The starting design was a 66-residue minibinder against the endoribonuclease YbeY from Alphaproteobacteria.

Target sequence: MIHVELTCEEPWDDSADWEKLTLAAARAAVSRTPHGELLTTPAHVEVSVRLTSDDEVHALNLKYRGKDKSTNVLSFPMVQPDLIDTVTQNSDDGEVLLGDIVLAHGVCVAEAAERGITVEQHLSHLMVHGTLHLLGYNHGTDEEGDAMEEIERAALSDLGIADPYLIREE

Starting binder: QDEERDIRIIIRAYKLARRLRRDGGDREEVWDALQELLRQTGSPYVREIVRRYMKMAFEEFEVSDF

A model of the two together, with the target as the first chain:
């Protein structure tokens, strides 16, 4: 089954049940992909989630992507997409790490405010997006981006969150 | 069987890389173990999988943002 291993660092606080929220978002994302069996497998399938500072995400973005700036979310896949079934079916210790998702507090808060949504809603979207990256979804082409966005819309709808891609500027 | 051996190679490569990410450890030791796995298969597909984990062991991650 899908589990979230949450690490919550400052400046994230206890204002919401972040563990419940990130778990629900990860499961919603998986349920809308061909990997729905991860929700029912007896294997312990883990998504490692780190809620942290802009400074930590900045350092990671520079180290791993060469970008000297923070961003909202970074995803670090552990299992190659073609291997997800092989690893989950053949792991003899019953444990599968899909990868790590790391989220920056200040960027998330600023983006939520800009979009007129709650931090909880925005974090749920970023979690869905990050989980899809761990499963091998990308947006390198317009077709890939459209396919990924359709899954995101469906997962967020299951969570009761409005379509983030229909926000209009006036 | 070649298929069973190749599956064991894939699982071992994954577990070596997972150990580095979870626990840390000696990157050169993991690299050497992954190099030995390459010698155990002729499958181009499995060899590519092992090489991707070798890159990961030296922090050449495929990292995505939003």
């Amino acid at each position: 089954m899908i589990h979230v291993e949450l690490t919550c660092e400052e400046p994230w606080d206890d204002s919401a049940d972040w563990e419940k929220l990130t778990l629900a978002a990860a499961r919603a994302a998986v349920s809308r992909t061909p990997h729905g069996e991860l929700l029912t497998t007896p294997a312990h399938v883990e998504v490692s989630v780190r809620l942290t500072s802009d400074d930590e995400v900045h350092a990671l973005n520079l180290k791993y992507r060469g970008k000297d700036k923070s961003t909202n979310v970074l995803s670090f896949p552990m299992v190659q997409p073609d291997l997800i079934d092989t690893v989950t079916q053949n792991s003899d210790d019953g444990e599968v790490l899909l990868g790590d998702i790391v989220l920056a507090h200040g960027v998330c808060v600023a983006e939520a405010a800009e979009r007129g949504i709650t931090v909880e809603q925005h974090l749920s979207h970023l979690m869905v997006h990050g989980t899809l990256h761990l499963l091998g979804y990308n947006h390198g082409t317009d077709e890939e981006g459209d396919a990924m966005e359709e899954i995101e819309r469906a997962a967020l709808s299951d969570l009761g969150i409005a379509d983030p891609y229909l926000i209009r500027e006036e | 069987q070649d298929e069973e051996r190749d599956i064991r190679i894939i699982i071992r490569a994954y577990k070596l890389a997972r150990r580095l990410r979870r626990d840390g450890g000696d990157r050169e030791e993991v690299w050497d173990a992954l190099q030995e796995l390459l010698r155990q298969t002729g499958s181009p597909y499995v060899r590519e999988i092992v090489r991707r984990y070798m890159k990961m062991a030296f922090e050449e991650f495929e990292v995505s943002d939003f």

Binder helix 1 lay across target M78, V87 and L97, pairing its basic side chains with target E46, D92, D93, E95 and D100. Helix 3 covered the target stretch from M78 to L83, and the C-terminal tail ran along the target strand around S75 toward H129 and H133. All structures and outcomes here came from prediction, and none was measured. Below, substituted residues belong to the binder and their contact partners to the target.

## Candidate 1

The first candidate combined Y14→H, R18→H, E59→Y and F66→N. Y14 had rested on target M78, V79 and V87, R18 and E59 had formed salt bridges with D93 and K63, and F66 had lain among N72, V73, H125, L126 and H129.

It scored far below the start. H14 held only M78, both salt bridges disappeared, and N66 touched only N72. Weaker anchoring of helix 1 may have contributed, though no substitution was isolated.

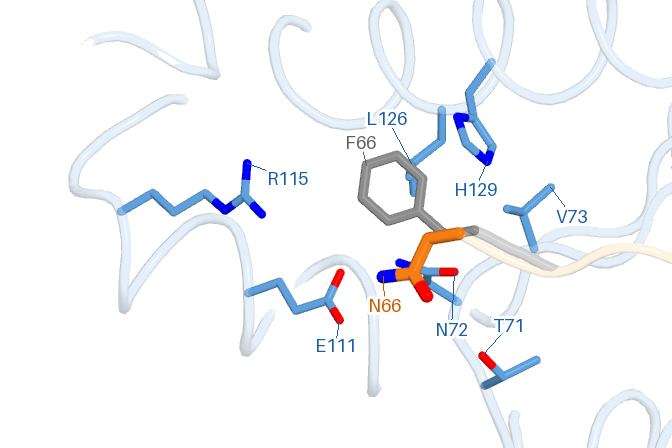
Binder F66→N, old side chain gray and new orange, with target residues including N72, V73 and H129 in blue. These views use one predicted model apiece and draw its polar contacts as dashes; the text follows the consensus of the predictions, so the two can differ.

## Candidate 2

Next came I11→K, R22→L, R52→Y and S64→L. I11 had touched target V87 and N90, R22 had paired with E46 and E95, R52 had hydrogen-bonded to Q80, and S64 had shared a backbone hydrogen bond with S75.

The calculation strongly disfavored the set. It could not place the binder reliably, leaving no contacts to interpret.

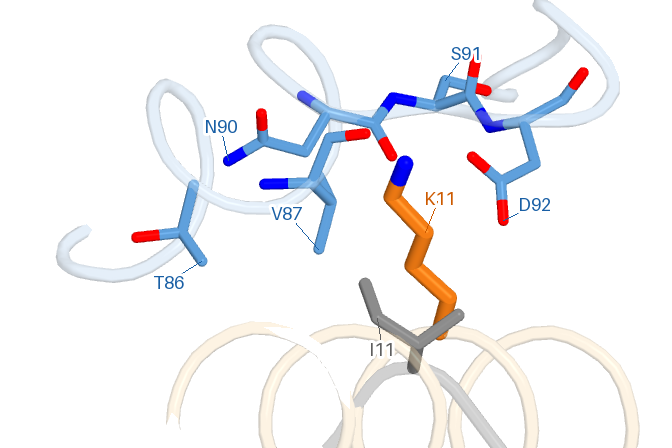
Binder I11→K with target T86, V87, N90 and D92.

## Candidate 3

A17→G, R18→N, R22→K and Y45→F were made together. A17 had grazed target M78, the arginines had engaged D93, E46 and E95, and Y45 had leaned on D82.

The result was computed to be highly unfavorable, and the binding geometry was uncertain. Glycine may have destabilized helix 1, and asparagine could not replace the charge of R18, but neither explanation was tested alone.

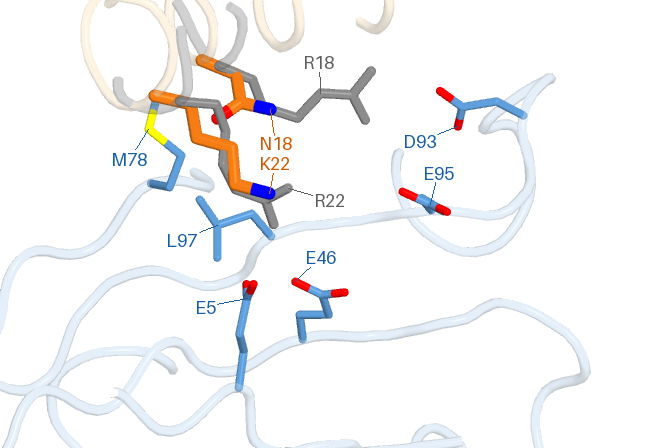
Binder R18→N and R22→K with target E46, D93, E95 and L97.

## Candidate 4

Y14→E was paired with D65→S. Besides its nonpolar contacts, Y14 had hydrogen-bonded to the backbone of target L97, while binder D65 had formed a salt bridge with target R65.

This pair scored well below the start. E14 retained only V87, and S65 met R65 through a hydrogen bond. A carboxylate was probably a poor match for the greasy patch beneath the tyrosine, and the lost ion pair may have added to the cost.

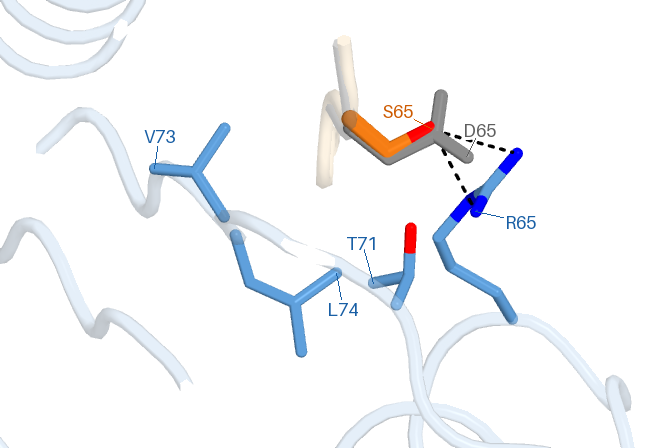
Binder D65→S with target R65, T71, V73 and L74.

## Candidate 5

The single substitution R22→L replaced an arginine that had bridged target E46 and E95 while lying against L97.

The calculation disfavored it. Leucine preserved the L97 contact but lost both salt bridges, suggesting that nonpolar contact alone was not enough beside these two glutamates.

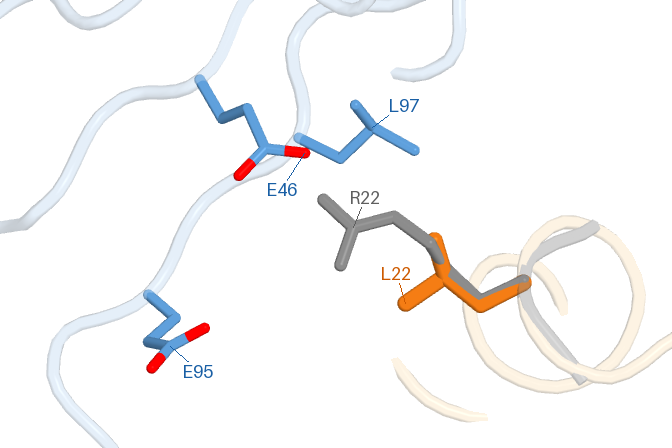
Binder R22→L with target E46, E95 and L97.

## Candidate 6

This candidate carried Y45→F and V63→G. Y45 had touched target D82, and V63 had nestled among target Y64, R65, L74 and F76.

It scored below the running best, still the start. F45 only skimmed D82 and L83, and G63 made just a backbone hydrogen bond to R65. Emptying the valine's niche was a plausible cause, although the missing tyrosine hydroxyl could also have mattered.

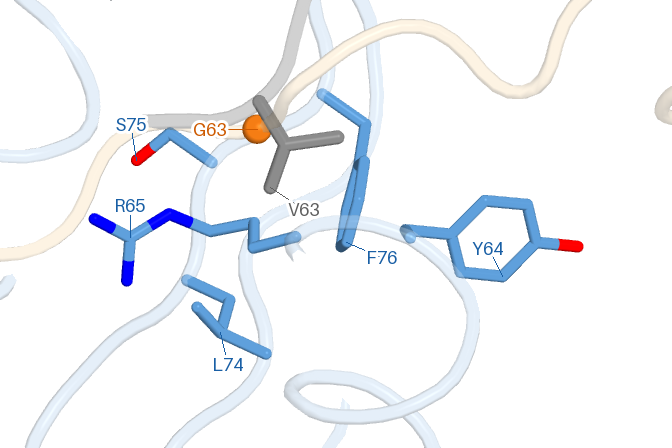
Binder V63→G with target Y64, R65, L74 and F76.

## Candidate 7

Y14→M, E59→L, V63→Y and F66→Q altered helix 1 and the tail. The old residues had contacted, respectively, the target's M78 patch, K63, the L74 and F76 niche, and the surface around H129.

The combination was heavily disfavored by the calculation. M14 kept only V87, L59 had no stable partner, Y63 lay on P77, and Q66 merely brushed T71 and N72. Tyrosine may have been too bulky for the valine's niche, and methionine seemed unable to cover the surface that Y14 had.

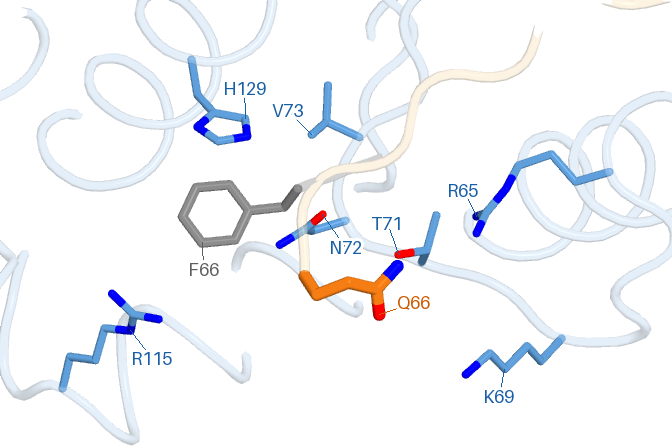
Binder F66→Q with target T71, N72, V73 and H129.

## Candidate 8

The substitutions were I49→L, Y53→I, F61→D and F66→V. I49 had touched target L83, Y53 had held M78 by packing and a hydrogen bond to its backbone, F61 had lain against Y64 and F76, and F66 had spanned N72, V73 and the H129 region.

These were computed to be unfavorable. L49 and I53 both contacted L83, V66 retained L126 and H129, and D61 was left almost without a partner. The lost aromatic contacts at binder positions 53 and 61 may have outweighed small gains elsewhere.

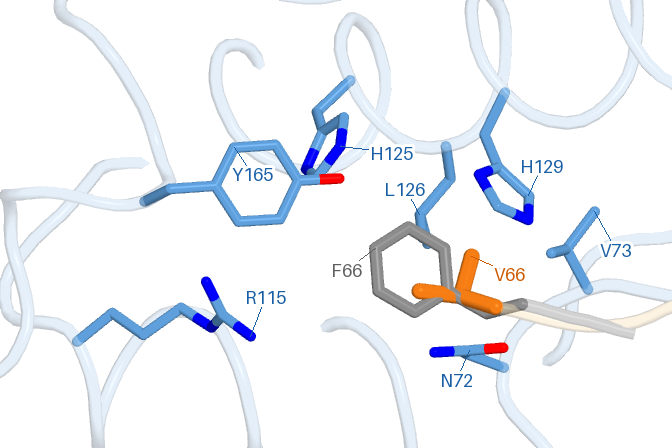
Binder F66→V with target N72, H125, L126 and H129.

## Candidate 9

R18→Q, R22→H, E59→K and S64→A came next. The first three positions had formed salt bridges with target D93, E46, E95 and K63, while S64 had contacted S75 and H133.

The candidate scored below the start. Those positions lost their salt bridges, a likely cause, though H22 found a hydrogen bond to D100. A64 kept the serine's contacts, consistent with the bond to S75 running between backbones.

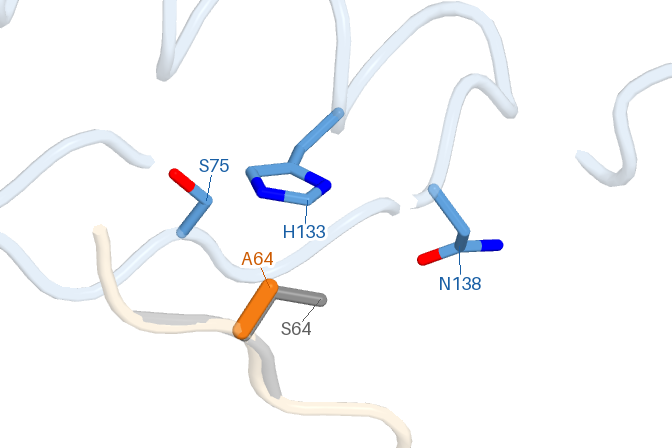
Binder S64→A with target S75, H133 and N138.

## Candidate 10

R52→W changed a helix 3 residue that had lain against target Q80 and hydrogen-bonded to it.

The calculation favored this substitution, and the candidate became the running best. Tryptophan gave up the hydrogen bond but covered M78 and V79 as well as Q80. Its broad ring probably suited this partly nonpolar loop better than a flexible, charged chain.

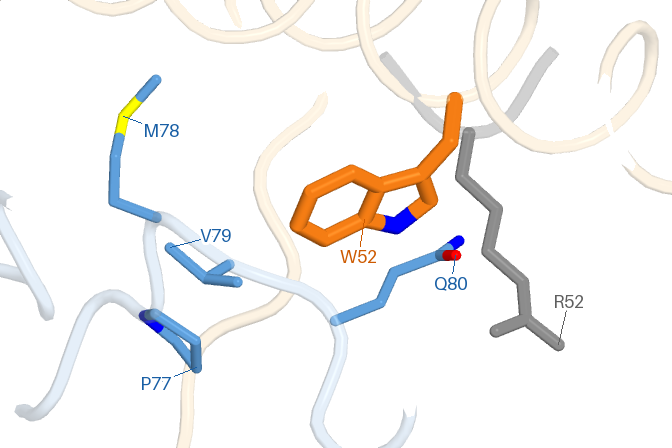
Binder R52→W with target P77, M78, V79 and Q80.

## Candidate 11

With W52 carried forward, E62→R reversed the charge of a tail residue that had only skirted target S75, F76 and P77.

The reversal was computed to be unfavorable. R62 scarcely reached P77, and binder E59 lost a hydrogen bond to target Y64. The direct contacts did not explain the result.

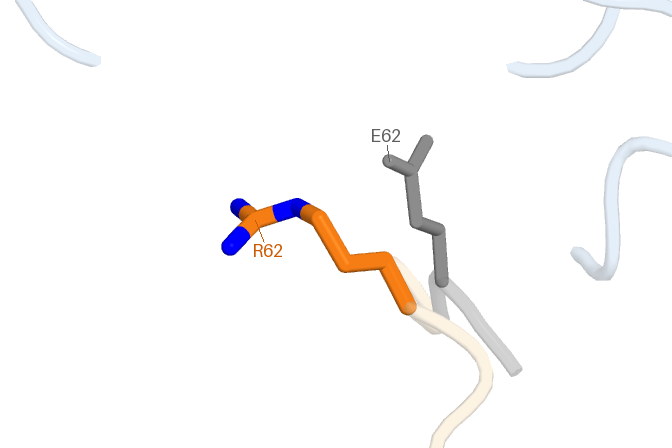
Binder E62→R, with no target residue near enough to be drawn.

## Candidate 12

S64→D and F66→H both fell in the tail. S64 had bonded to the backbone of target S75, and F66 had touched N72, V73, H125, L126 and H129.

Together they scored below the running best. D64 lost the backbone bond, H66 kept only H125 and L126, and binder D65 lost its hydrogen bond to target H133. The tail had apparently loosened, through either substitution or both.

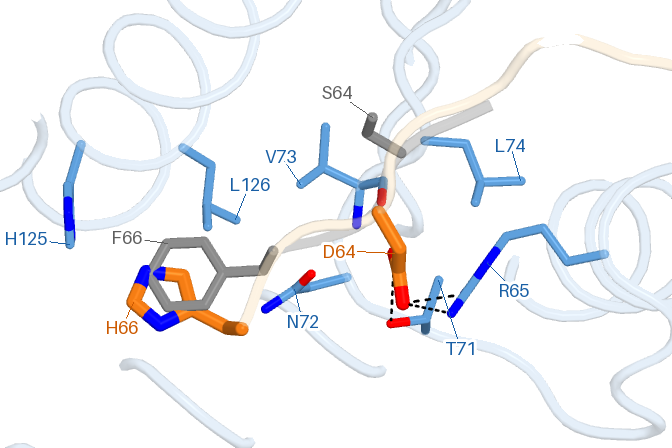
Binder F66→H and S64→D with target V73, L74, H125 and L126.

## Candidate 13

I11→V accompanied Y45→R. In the running best, I11 had contacted target V87 and N90, and Y45 had hydrogen-bonded to D82.

The pair was computed to be favorable, and both were carried forward. V11 touched only N90, while R45 formed a salt bridge with D82 and a hydrogen bond with Q80. The new charge pair was an appealing explanation, but its effect could not be separated from the valine's.

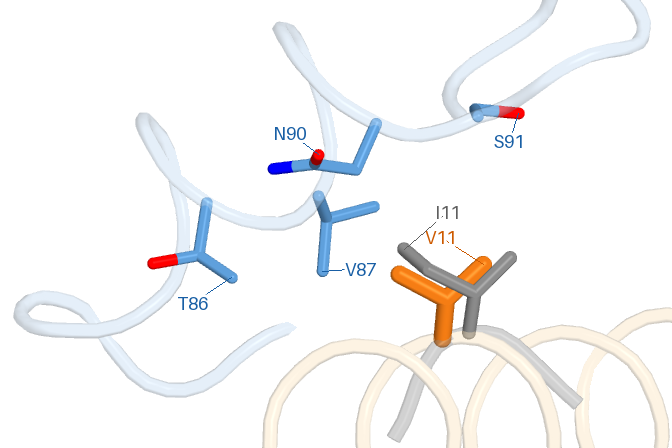
Binder I11→V with target T86, V87, N90 and S91.

## Candidate 14

This set comprised R18→K, E59→S, E62→M and V63→I. R18 had engaged target D93, E95 and L97, E59 had held K63 and Y64, E62 had been peripheral, and V63 had filled the niche by L74 and F76.

It scored far below the running best. I63 preserved the valine's contacts and M62 stayed peripheral, but K18 touched only M78 and S59 had no lasting contact. Lysine may have been unable to reproduce arginine's reach and hydrogen bonding, despite having the same charge.

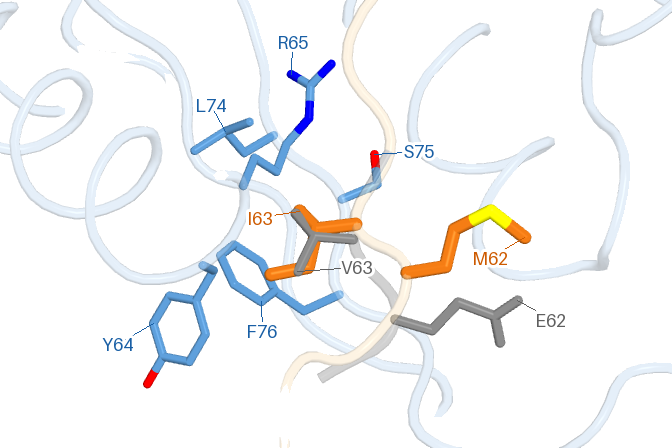
Binder V63→I and E62→M with target Y64, R65, L74 and F76.

## Candidate 15

The tail received F61→S, E62→V, S64→L and F66→L. F61 had rested on target Y64 and F76, E62 had grazed the strand, S64 had bonded to S75, and F66 had reached N72, V73 and the H129 region.

The calculation disfavored this candidate by a wide margin. V62 and L64 behaved like their predecessors, whereas S61 lost F76 and L66 lost N72 and V73. Binder E59 also lost its salt bridge to target K63. As in candidate 8, removing the F61 ring may have unsettled the tail.

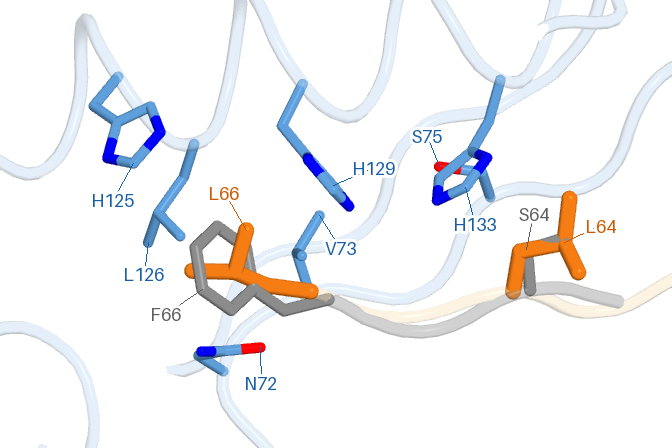
Binder F66→L and S64→L with target S75, L126, H129 and H133.

## Candidate 16

D23→Y, I49→V, S64→R and F66→N were introduced together. D23 had lacked a regular partner, I49 had touched target L83, S64 had contacted S75 and H133, and F66 had occupied its site by V73 and H129.

The candidate scored above the running best and replaced it, with all four substitutions retained. Y23 remained off the interface, and V49 and R64 kept the earlier contacts. N66 hydrogen-bonded to T71, N72 and, through its backbone, H139, while binder D65 gained a bond to T71. This polar network may have compensated for the ring, but F66→N had also appeared in the disfavored candidate 1 and was never tested alone.

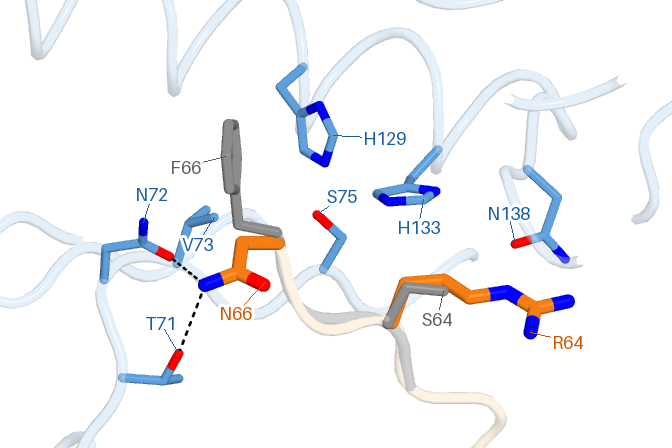
Binder F66→N and S64→R with target T71, N72, S75 and H133.

## Candidate 17

R22→K was combined with E59→G. R22 had paired with target E46 and E95, and E59 had bonded to K63 and Y64.

The candidate scored about level with the running best, and neither substitution was kept. K22 preserved both salt bridges and the L97 contact, suggesting that either long cation could serve there. G59 hardly met Y64, so the glutamate's contacts appeared dispensable in this setting.

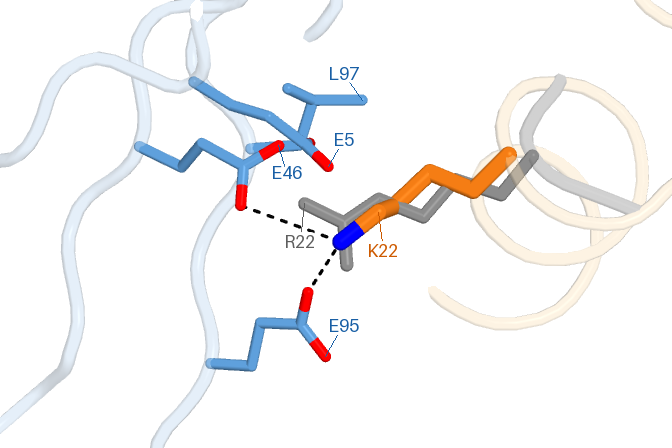
Binder R22→K with target E46, E95 and L97.

## The resulting design

Candidate 16 was the best overall, carrying I11→V, D23→Y, Y45→R, I49→V, R52→W, S64→R and F66→N. It scored far above the start, and its interface was predicted with confidence.

Final binder: QDEERDIRIIVRAYKLARRLRRYGGDREEVWDALQELLRQTGSPRVREVVRWYMKMAFEEFEVRDN

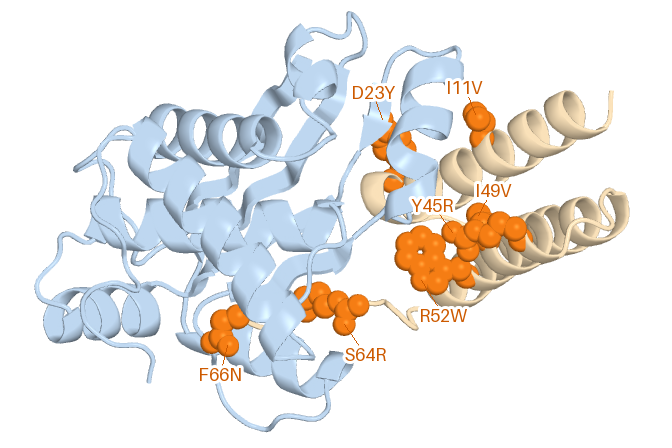
The final complex, with the target pale blue, the binder pale orange and side chains that differ from the start as orange spheres.

On helix 1, the predictions favored tyrosine at position 14 over target M78, V79 and V87, with binder K15, R18, R21 and R22 facing the target's acidic residues. Every candidate replacing Y14 or R18 was disfavored, though always alongside other changes. Position 22 appeared to need a positive charge, and lysine could supply it.

On helix 3, the clearest gain was tryptophan at position 52, which joined binder Y53 and M56 around target M78. Arginine at 45 opposite target D82 and an aliphatic residue at 49 against L83 belonged to favored combinations.

In the tail, the favored designs had an aromatic residue at 61, a compact branched one at 63, a backbone bond from 64 to target S75, and aspartate at 65 beside target R65. Position 66 could accommodate asparagine. The predictions argued against leucine at 22 and arginine at 62 and, less directly, against stripping the rings from 14 and 61 or placing glycine or tyrosine at 63.